Scientist: The target is a putative arsenate reductase from Neisseria gonorrhoeae: MSEIKIFHNPRCSKSRAAVSLLEERGIAAEAVKYLDTPPDLSELKDIFNKLGLESARGMMRVKDDLYKELGLDNPDLDNDALLRAIADHPALLERPIVLGKR

The starting antibody Fv, numbered sequentially along each chain, is: VH: EVQLVQSGAEVKKPGASVKVSCKASGYTFTGYVMHWVRQAPGQGLEWIGYINLKEDITTYARKFQGRVTMTADTSTSTVYMELSSLRSEDTAVYYCARRLSPVASGLAYWGQGTLVTVSS VL: DVQVTQSPSSLSASVGDRVTITCRSSQSLLLSSNRNYLSWYLHKPGKAPQLLIYEASNRASGVPDRFSGSGSGTDFTLTISSLQPEDFATYYCQQDYSTPYTFGQGTKVEIK

In silico complex, binder last:
């Protein structure tokens, strides 16, 4: 079985529930606590590419108040600008993110 | 108008701690991270770390890990940087700084600097 | 950690001279589009640093057009097309692609 990584926010009940569910089912997963060790642009580039997204909005909490407060709905913003906002504000990152080796 | 106003100069003995404040105005305080940068006499600029003010998340350069603590008080729009176990080589001017915008790089807004002198 | 190295460490110049400073990064600073996460600062004793150039080539608001930045990936240049008296200062590049966000060692521009 491939190693599973879960990008996890321990302050979020849905993220905690996802980690607990994996543990209850005996599924081995590496939990990455992105609020304790926030990803920089280098790491976000890797995540963005592995998800195969056309827009960085696909990995963002676009309904969150912070997203609106920062004006991130502006269609003129490119993916690199959006990734900078995520690096500074990791709460913008959609949770949880599950990466497999495949 | 964006302004960052820092606390006054400090003189400390080796082994003590110092806490520098940076009061922000003219923008939505929690919408930006705050960076700290220092310059020792005769040396270049050195990045210390930043604090995300809404989520109270910090990132420190490894050199300062374990000696630096950044905190914020959103009710006063003030960021604090505390450096402990001071040594003479910690003598420097300490700056707070903010990015140009949430999506752009570059530290566009700077505090006036706080001289911290550590004398034995 | 990403290292950024400036050249030269110092130079002497006269008012009106063209000045070129280089910054080399140990890793590419280019993200997925065409943004390069390299900034340039001017610093004078007793004053806060001043942002000149962000994302390699964008002039910050209020910065005179004699300042320009160029380069991509690992090699970057700050150019001052005609040096003015207020431009005698120390210049720093900084990367903010990967933490820690390192500065170059600085380039001191002195009056000849």
């Amino acid at each position: 079985m491939s190693e599973i990584k879960i990008f996890h926010n321990p302050r979020c009940s849905k993220s905690r529930a996802a980690v607990s569910l994996l543990e209850e089912r005996g599924i081995a997963a590496e939990a990455v606590k992105y609020l304790d060790t926030p990803p920089d642009l280098s790491e976000l580039k890797d995540i963005f590419n592995k998800l195969g997204l056309e827009s960085a909005r696909g990995m963002m909490r676009v309904k969150d108040d912070l997203y609106k407060e920062l004006g991130l709905d502006n269609p003129d913003l490119d993916n690199d600008a959006l990734l900078r906002a995520i690096a500074d504000h990791p709460a913008l990152l959609e949770r949880p993110i599950v990466l497999g080796k495949r | 108008e964006v302004q960052l106003v820092q606390s006054g100069a400090e003189v400390k003995k080796p082994g003590a701690s110092v806490k520098v404040s940076c009061k922000a105005s003219g923008y939505t305080f929690t919408g930006y991270v705050m960076h700290w940068v220092r310059q020792a006499p005769g040396q270049g600029l050195e990045w210390i770390g930043y604090i995300n003010l809404k989520e109270d998340i910090t990132t420190y350069a490894r050199k300062f890990q374990g000696r630096v603590t950044m905190t914020a008080d959103t009710s006063t729009s003030t960021v604090y940087m505390e450096l402990s176990s001071l040594r003479s080589e910690d003598t420097a001017v300490y700056y707070c700084a903010r990015r140009l915008s949430p999506v752009a790089s570059g530290l566009a807004y700077w505090g006036q600097g706080t001289l911290v002198t550590v004398s034995s | 950690d990403v290292q950024v190295t400036q050249s030269p460490s110092s130079l002497s110049a006269s008012v009106g001279d063209r000045v070129t400073i280089t910054c080399r990064s140990s890793q590419s600073l280019l993200l997925s589009s065409n943004r390069n996460y390299l900034s340039w600062y001017l610093h004078k004793p007793g004053k806060a640093p001043q942002l000149l150039i962000y994302e390699a080539s964008n002039r910050a608001s209020g910065v005179p057009d004699r300042f320009s930045g160029s380069g991509s990936g690992t090699d970057f240049t700050l150019t001052i097309s005609s040096l003015q008296p207020e431009d005698f200062a120390t210049y720093y590049c900084q990367q903010d692609y990967s933490t820690p966000y390192t500065f170059g060692q600085g380039t001191k521009v002195e009056i000849k």

Colleague: Every structure and outcome here is computed by a prediction model, with nothing measured in a lab.

Scientist: The first variant changes heavy lysine 54 to tyrosine in CDR-H2. The lysine forms a salt bridge with target Glu69. What happens?

Colleague: Predicted affinity is slightly higher, and this becomes the running best. The tyrosine rests against target Leu66, so hydrophobic contact may make up for the lost charge pair.

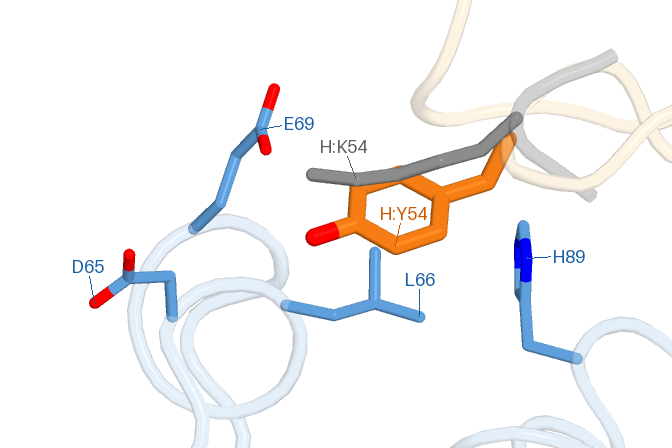
Heavy lysine 54 to tyrosine, with the old side chain gray, the new one orange, and target Asp65, Leu66, Glu69 and His89 blue. These views use one predicted model apiece and draw its polar contacts as dashes; a bond that most other predictions lack is treated as absent in the text.

Scientist: Next come heavy glycine 31 to tyrosine in CDR-H1 and light threonine 99 to tyrosine in CDR-L3. Their backbones hydrogen-bond to target His89 and Asp40, respectively.

Colleague: The variant ranks better, and both edits are carried forward. Those bonds persist, while heavy Tyr31 covers target Glu69 and Leu70 and light Tyr99 lies against target Asp40. Light Tyr101 also gains a hydrogen bond to target Arg84. The added surface probably helps, though neither edit can be credited alone.

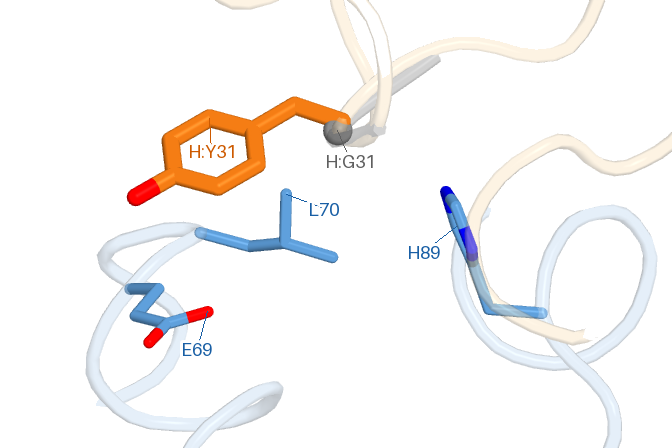
Heavy glycine 31 to tyrosine, beside target Glu69, Leu70 and His89.

Scientist: What about changing that heavy tyrosine 31 to arginine, along with light arginine 35 to tyrosine? The latter, in CDR-L1, pairs with target Asp78 and touches Asp80.

Colleague: It is predicted to bind worse. Heavy Arg31 keeps the same neighbours and bonds to the backbone of target Glu69. Light Tyr35 still meets both aspartates, but a hydrogen bond replaces the salt bridge. Losing positive charge at this acidic patch, or the ring at heavy 31, could be responsible.

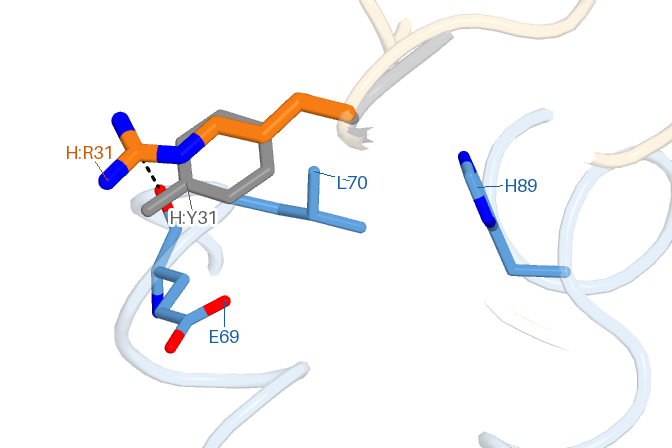
Heavy tyrosine 31 to arginine, near target Glu69, Leu70 and His89.

Scientist: Take heavy alanine 104 to aspartate in CDR-H3, with light tyrosine 101 to asparagine in CDR-L3. The alanine only grazes target Arg84, while the tyrosine hydrogen-bonds to it.

Colleague: The ranking hardly moves, so the running best stays. Heavy Asp104 forms no salt bridge, and light Asn101 has no lasting target contact. The tyrosine's bond looks dispensable.

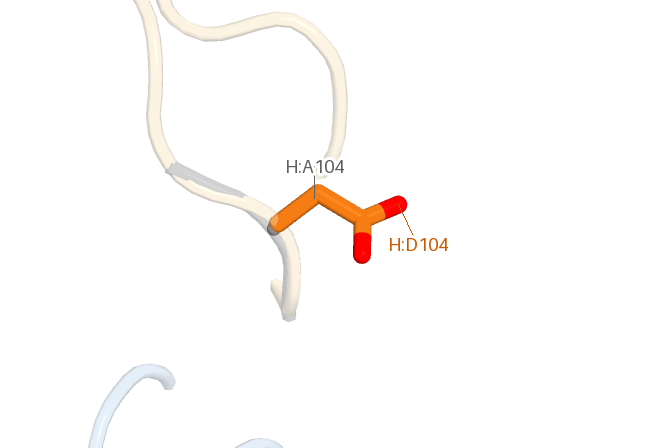
Heavy alanine 104 to aspartate, with no target residue near enough to draw.

Scientist: And heavy valine 33 to histidine in CDR-H1, with light tyrosine 97 to leucine in CDR-L3? The valine sits against target Asp88. The tyrosine lies on target Leu41 and Ser42, bonding backbone to backbone with both.

Colleague: That ranks far worse. No reliable bound arrangement emerges, so contacts cannot explain the drop.

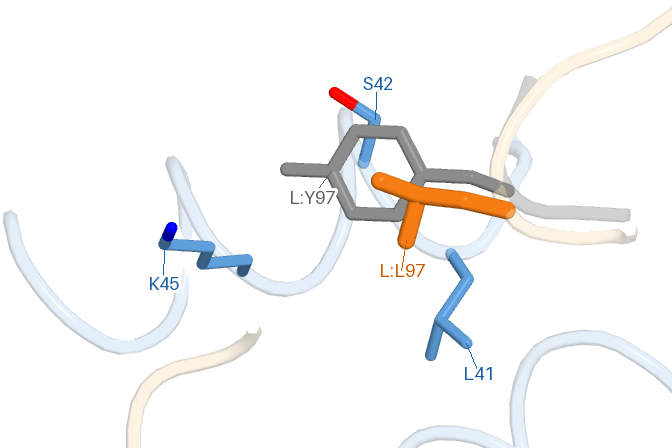
Light tyrosine 97 to leucine, with target Leu41, Ser42 and Lys45.

Scientist: What does light tyrosine 97 to leucine do alone, against those same target residues?

Colleague: Predicted affinity is lower, though less dramatically. Leucine touches both but loses the backbone bond to target Leu41, and light Leu31 loses contact with target Leu83. The edit may unsettle the neighbouring loop. The milder drop suggests heavy His33 added harm in the pair.

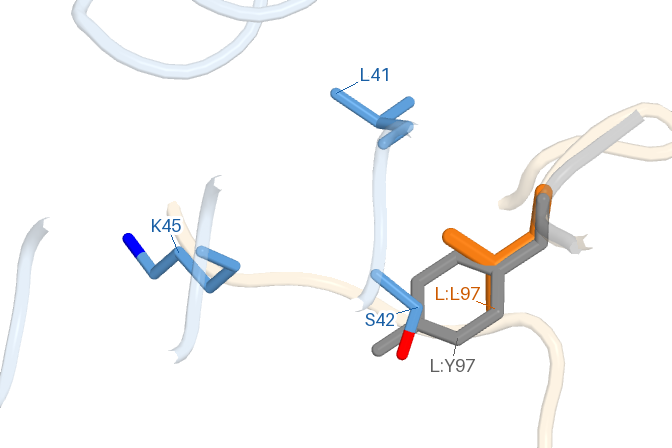
Light tyrosine 97 to leucine as a single edit, beside target Leu41, Ser42 and Lys45.

Scientist: Consider light tyrosine 37 to glutamate in CDR-L1. The tyrosine touches target Leu41 and hydrogen-bonds to the backbone of Asp80.

Colleague: Predicted binding is about the same, and the edit is not kept. Glutamate still meets target Leu41 and trades the hydrogen bond for a salt bridge with target Arg84, plausibly an even exchange.

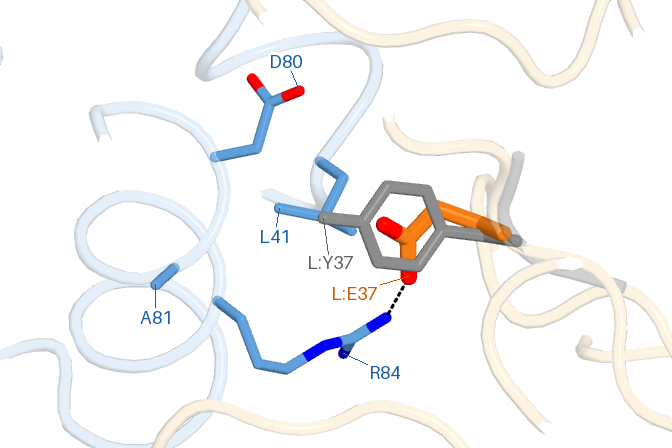
Light tyrosine 37 to glutamate, among target Leu41, Asp80, Ala81 and Arg84.

Scientist: In the same loop, how about light leucine 31 to glutamine? The leucine nestles among target Leu41, Lys45, Asp80 and Leu83.

Colleague: This is predicted to impair binding severely. Glutamine hydrogen-bonds to target Lys45 and still touches Leu41 and Asp80, but loses Leu83. A polar amide probably suits the space between the target's leucines poorly, since burying it means shedding water.

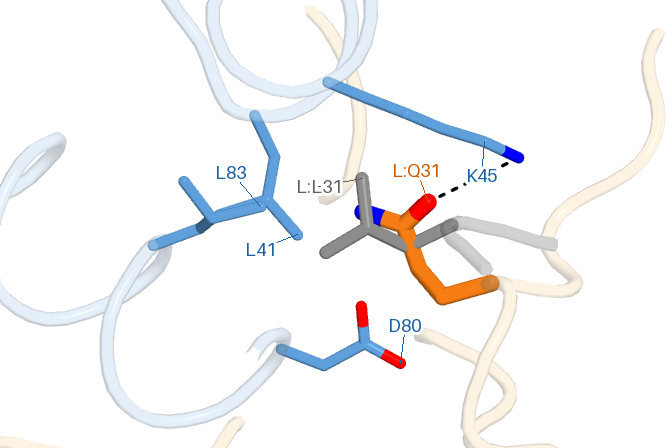
Light leucine 31 to glutamine, among target Leu41, Lys45, Asp80 and Leu83.

Scientist: Now heavy tyrosine 32 to asparagine in CDR-H1, with light tyrosine 101 to glutamate. The first just brushes target His89, and the second bonds to target Arg84.

Colleague: Together they are expected to hurt. Heavy Asn32 remains peripheral, and light Glu101 finds no stable partner. Heavy Tyr31 loses target Leu70 and its bond to His89, and heavy Val33 loses target Asp88. Heavy Tyr32 may therefore brace its loop, though its effect is not isolated.

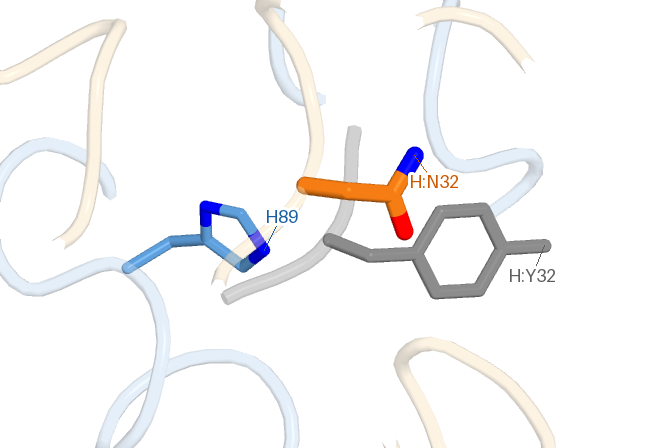
Heavy tyrosine 32 to asparagine, near target His89.

Scientist: What of heavy tyrosine 54 to valine, with heavy serine 105 to tryptophan in CDR-H3? The tyrosine contacts target Leu66, and the serine hydrogen-bonds to target Arg84.

Colleague: Predicted affinity is far lower. Valine still reaches target Leu66, while tryptophan presses on Arg84 without the bond, and heavy Pro102 comes away from target Leu70. Crowding by the large ring is plausible, but the valine may contribute.

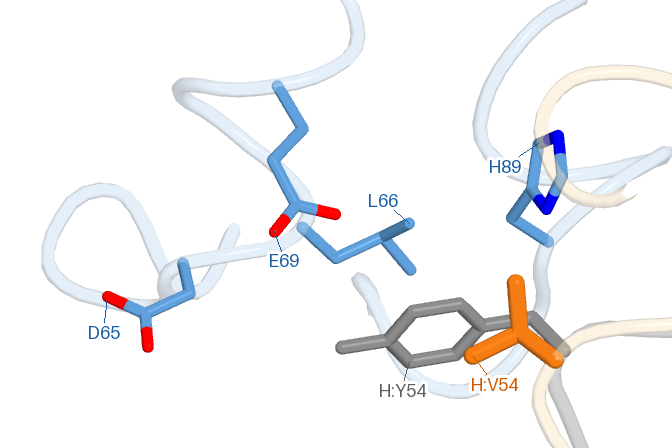
Heavy tyrosine 54 to valine, with target Asp65, Leu66, Glu69 and His89.

Scientist: Another variant has light tyrosine 37 to methionine and light tyrosine 97 to valine. Both rings touch target Leu41, with the first also bonding to target Asp80 and the second lying on Ser42.

Colleague: It ranks about level, leaving the running best unchanged. Methionine retains target Leu41 but loses the Asp80 bond. Valine touches target Ser42 and keeps the backbone bonds to Leu41 and Ser42. Apparently neither ring is essential, at least in this combination.

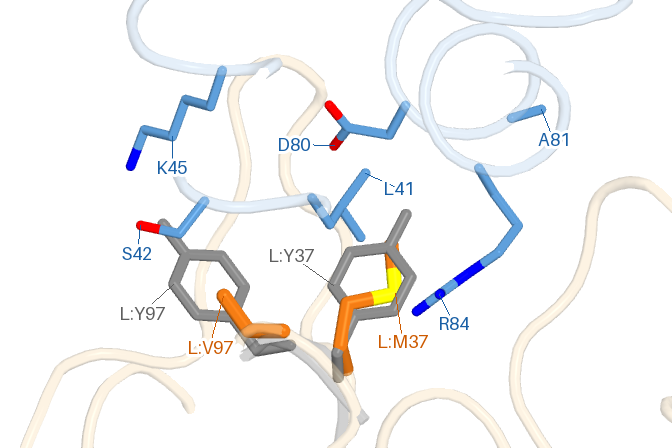
Light tyrosine 97 to valine and light tyrosine 37 to methionine, near target Leu41, Ser42, Asp80 and Arg84.

Scientist: In CDR-H2, take heavy asparagine 52 to leucine and heavy threonine 59 to tryptophan. The asparagine hydrogen-bonds to target His89 and the Asp88 backbone, while the threonine scarcely reaches target Pro38.

Colleague: The pair is predicted to improve binding and joins the running best. Leucine fits against target Pro38, Asp88 and Pro90, and tryptophan also covers Pro38. Light Tyr99 gains a bond to that proline's backbone, while heavy Tyr50 and light Tyr101 lose their bonds to the target. Burying the nonpolar proline rings likely outweighs the lost hydrogen bonds, though each edit's share is unknown.

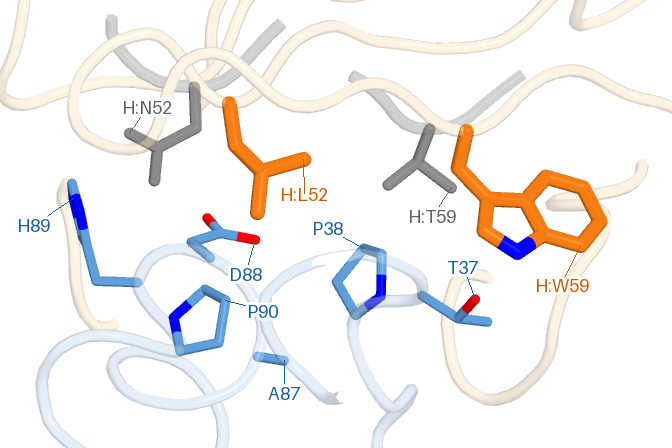
Heavy asparagine 52 to leucine and heavy threonine 59 to tryptophan, around target Pro38, Asp88, His89 and Pro90.

Scientist: Then come heavy glutamate 55 to aspartate in CDR-H2 and light tyrosine 99 to serine. The glutamate touches target Leu35, His89, Pro90 and Ala91, bonding to the Ala91 backbone. The tyrosine has that Pro38 bond and covers target Pro39 and Asp40.

Colleague: This variant ranks worse. Aspartate keeps its bond but no longer packs against target Leu35 or Ala91, and serine retains only the backbone bond to target Asp40. Either loss of surface could matter.

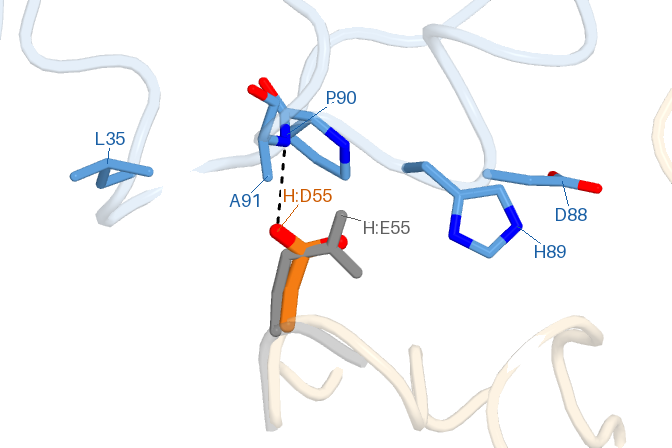
Heavy glutamate 55 to aspartate, beside target Leu35, His89, Pro90 and Ala91.

Scientist: And heavy glutamate 55 to aspartate by itself, starting from those same contacts?

Colleague: Predicted affinity is essentially unchanged, and glutamate stays. Here aspartate preserves all those contacts, which points to light Ser99 as the likely liability in the pair.

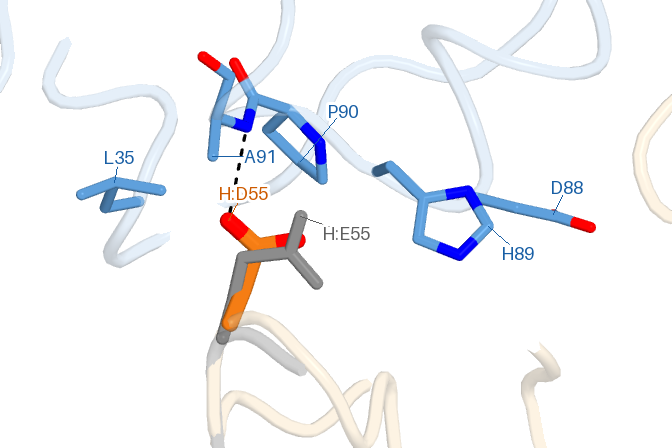
Heavy glutamate 55 to aspartate alone, with target Leu35, His89, Pro90 and Ala91.

Scientist: How about heavy tyrosine 31 to serine and heavy serine 105 to threonine? The tyrosine now spans target Leu66, Glu69 and Leu70 and bonds to Glu69, while heavy Ser105 bonds to target Arg84.

Colleague: These edits are expected to hurt. Heavy Ser31 keeps only the backbone bond to target His89, and heavy Thr105 hardly meets target Arg84. Uncovering the target's leucines and losing the arginine bond may both cost something.

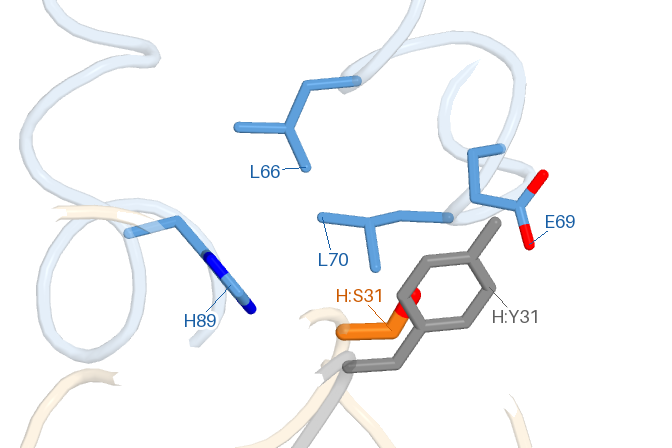
Heavy tyrosine 31 to serine, near target Leu66, Glu69, Leu70 and His89.

Scientist: Suppose heavy proline 102 to isoleucine in CDR-H3 accompanies light tyrosine 97 to leucine. The proline touches target Leu70, and the tyrosine still lies along target Leu41 and Ser42.

Colleague: That is predicted to bind worse. Both replacements keep their contacts, so those offer no explanation. Elsewhere, heavy Trp59 moves from target Pro38 to Thr37, hinting at a shifted fit. The leucine edit ranks worse alone too, so isoleucine's role is unclear.

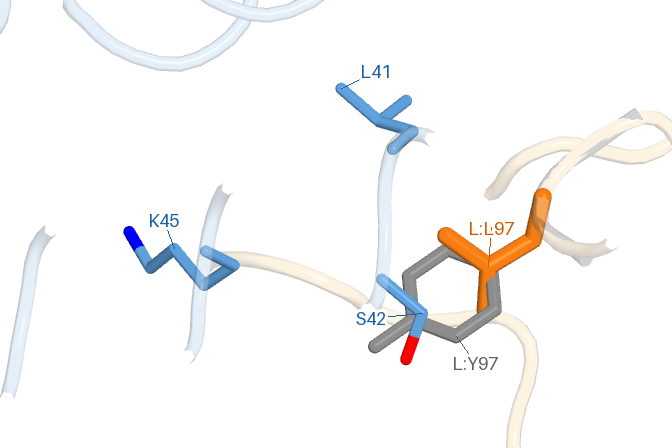
Light tyrosine 97 to leucine, alongside target Leu41, Ser42 and Lys45.

Scientist: What about heavy valine 103 to proline in CDR-H3, with light tyrosine 99 to serine? The valine contacts target Leu77 and Ala81, and the tyrosine runs along target Pro38 to Asp40.

Colleague: Predicted affinity is lower. Proline only skims target Leu77, and serine again holds just its backbone bond. Thinner packing at both sites is a likely cause.

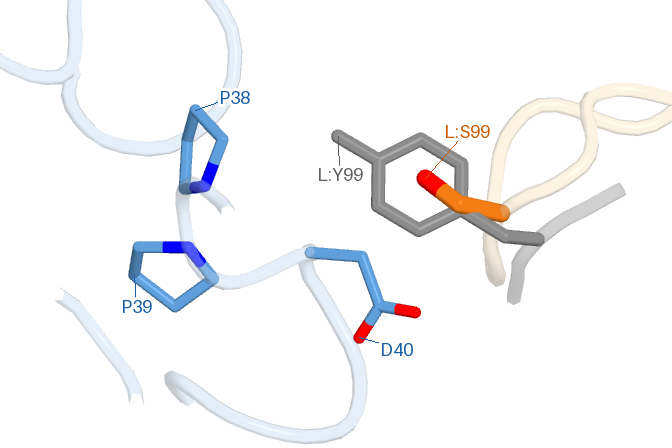
Light tyrosine 99 to serine, beside target Pro38, Pro39 and Asp40.

Scientist: In CDR-L3, consider light aspartate 96 to asparagine and light serine 98 to asparagine. The aspartate forms a salt bridge and a backbone bond with target Arg84, and the serine hydrogen-bonds to target Asp40.

Colleague: It ranks far worse. Light Asn96 keeps only the backbone bond, and light Asn98 switches to target Ser42. Heavy Leu52 and Trp59 also lose target Pro38. Removing the negative charge may be costly because target Arg84 lies close to another positive residue, heavy Arg99, but the two edits are not separated.

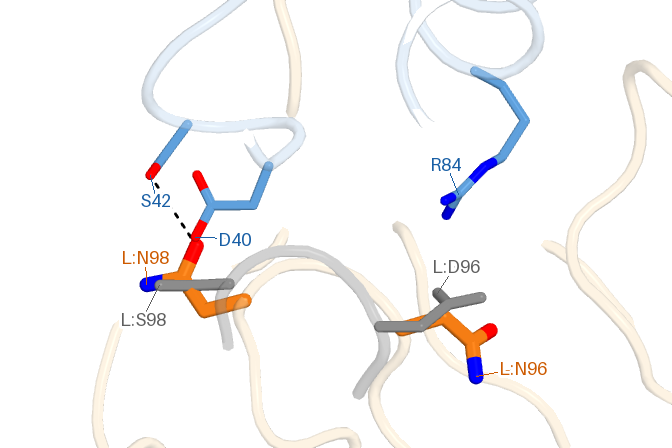
Light aspartate 96 to asparagine and light serine 98 to asparagine, with target Asp40, Ser42 and Arg84.

Scientist: Which design ranks best overall?

Colleague: The one carrying heavy Tyr31, Leu52, Tyr54 and Trp59 with light Tyr99. It has a confidently modelled interface and is predicted to bind far better than the start: VH: EVQLVQSGAEVKKPGASVKVSCKASGYTFTYYVMHWVRQAPGQGLEWIGYILLYEDITWYARKFQGRVTMTADTSTSTVYMELSSLRSEDTAVYYCARRLSPVASGLAYWGQGTLVTVSS VL: DVQVTQSPSSLSASVGDRVTITCRSSQSLLLSSNRNYLSWYLHKPGKAPQLLIYEASNRASGVPDRFSGSGSGTDFTLTISSLQPEDFATYYCQQDYSYPYTFGQGTKVEIK

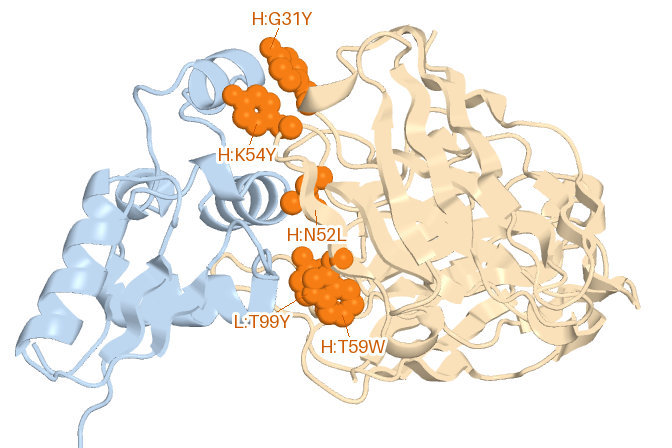
The whole final complex, with the target pale blue, the binder pale orange and the side chains that differ from the start as orange spheres.

Scientist: So what does this target want from a binder?

Colleague: The predictions favor covering its nonpolar patches. The clearest case is light Leu31, against target Leu41 and Leu83. Paired edits support heavy Leu52 and Trp59 around target Pro38, light Tyr99 along target Pro38 to Asp40, heavy Val103 at target Leu77, and heavy Tyr31 over target Leu66 and Leu70. Nearby, heavy Tyr54 adds a slight gain.

They also favor matched polar partners, though that evidence comes from pairs too: acidic light Asp96 and small heavy Ser105 at target Arg84, light Ser98 at target Asp40, and basic light Arg35 at target Asp78. Light 37 and 101 and heavy 55 and 104 allow some latitude.

They argue against glutamine at light 31 and leucine at light 97, although valine is tolerated at the latter alongside light Met37. More tentatively, they disfavor shrinking light Tyr99, neutralizing light Asp96, or adding bulk at heavy 33 and 105.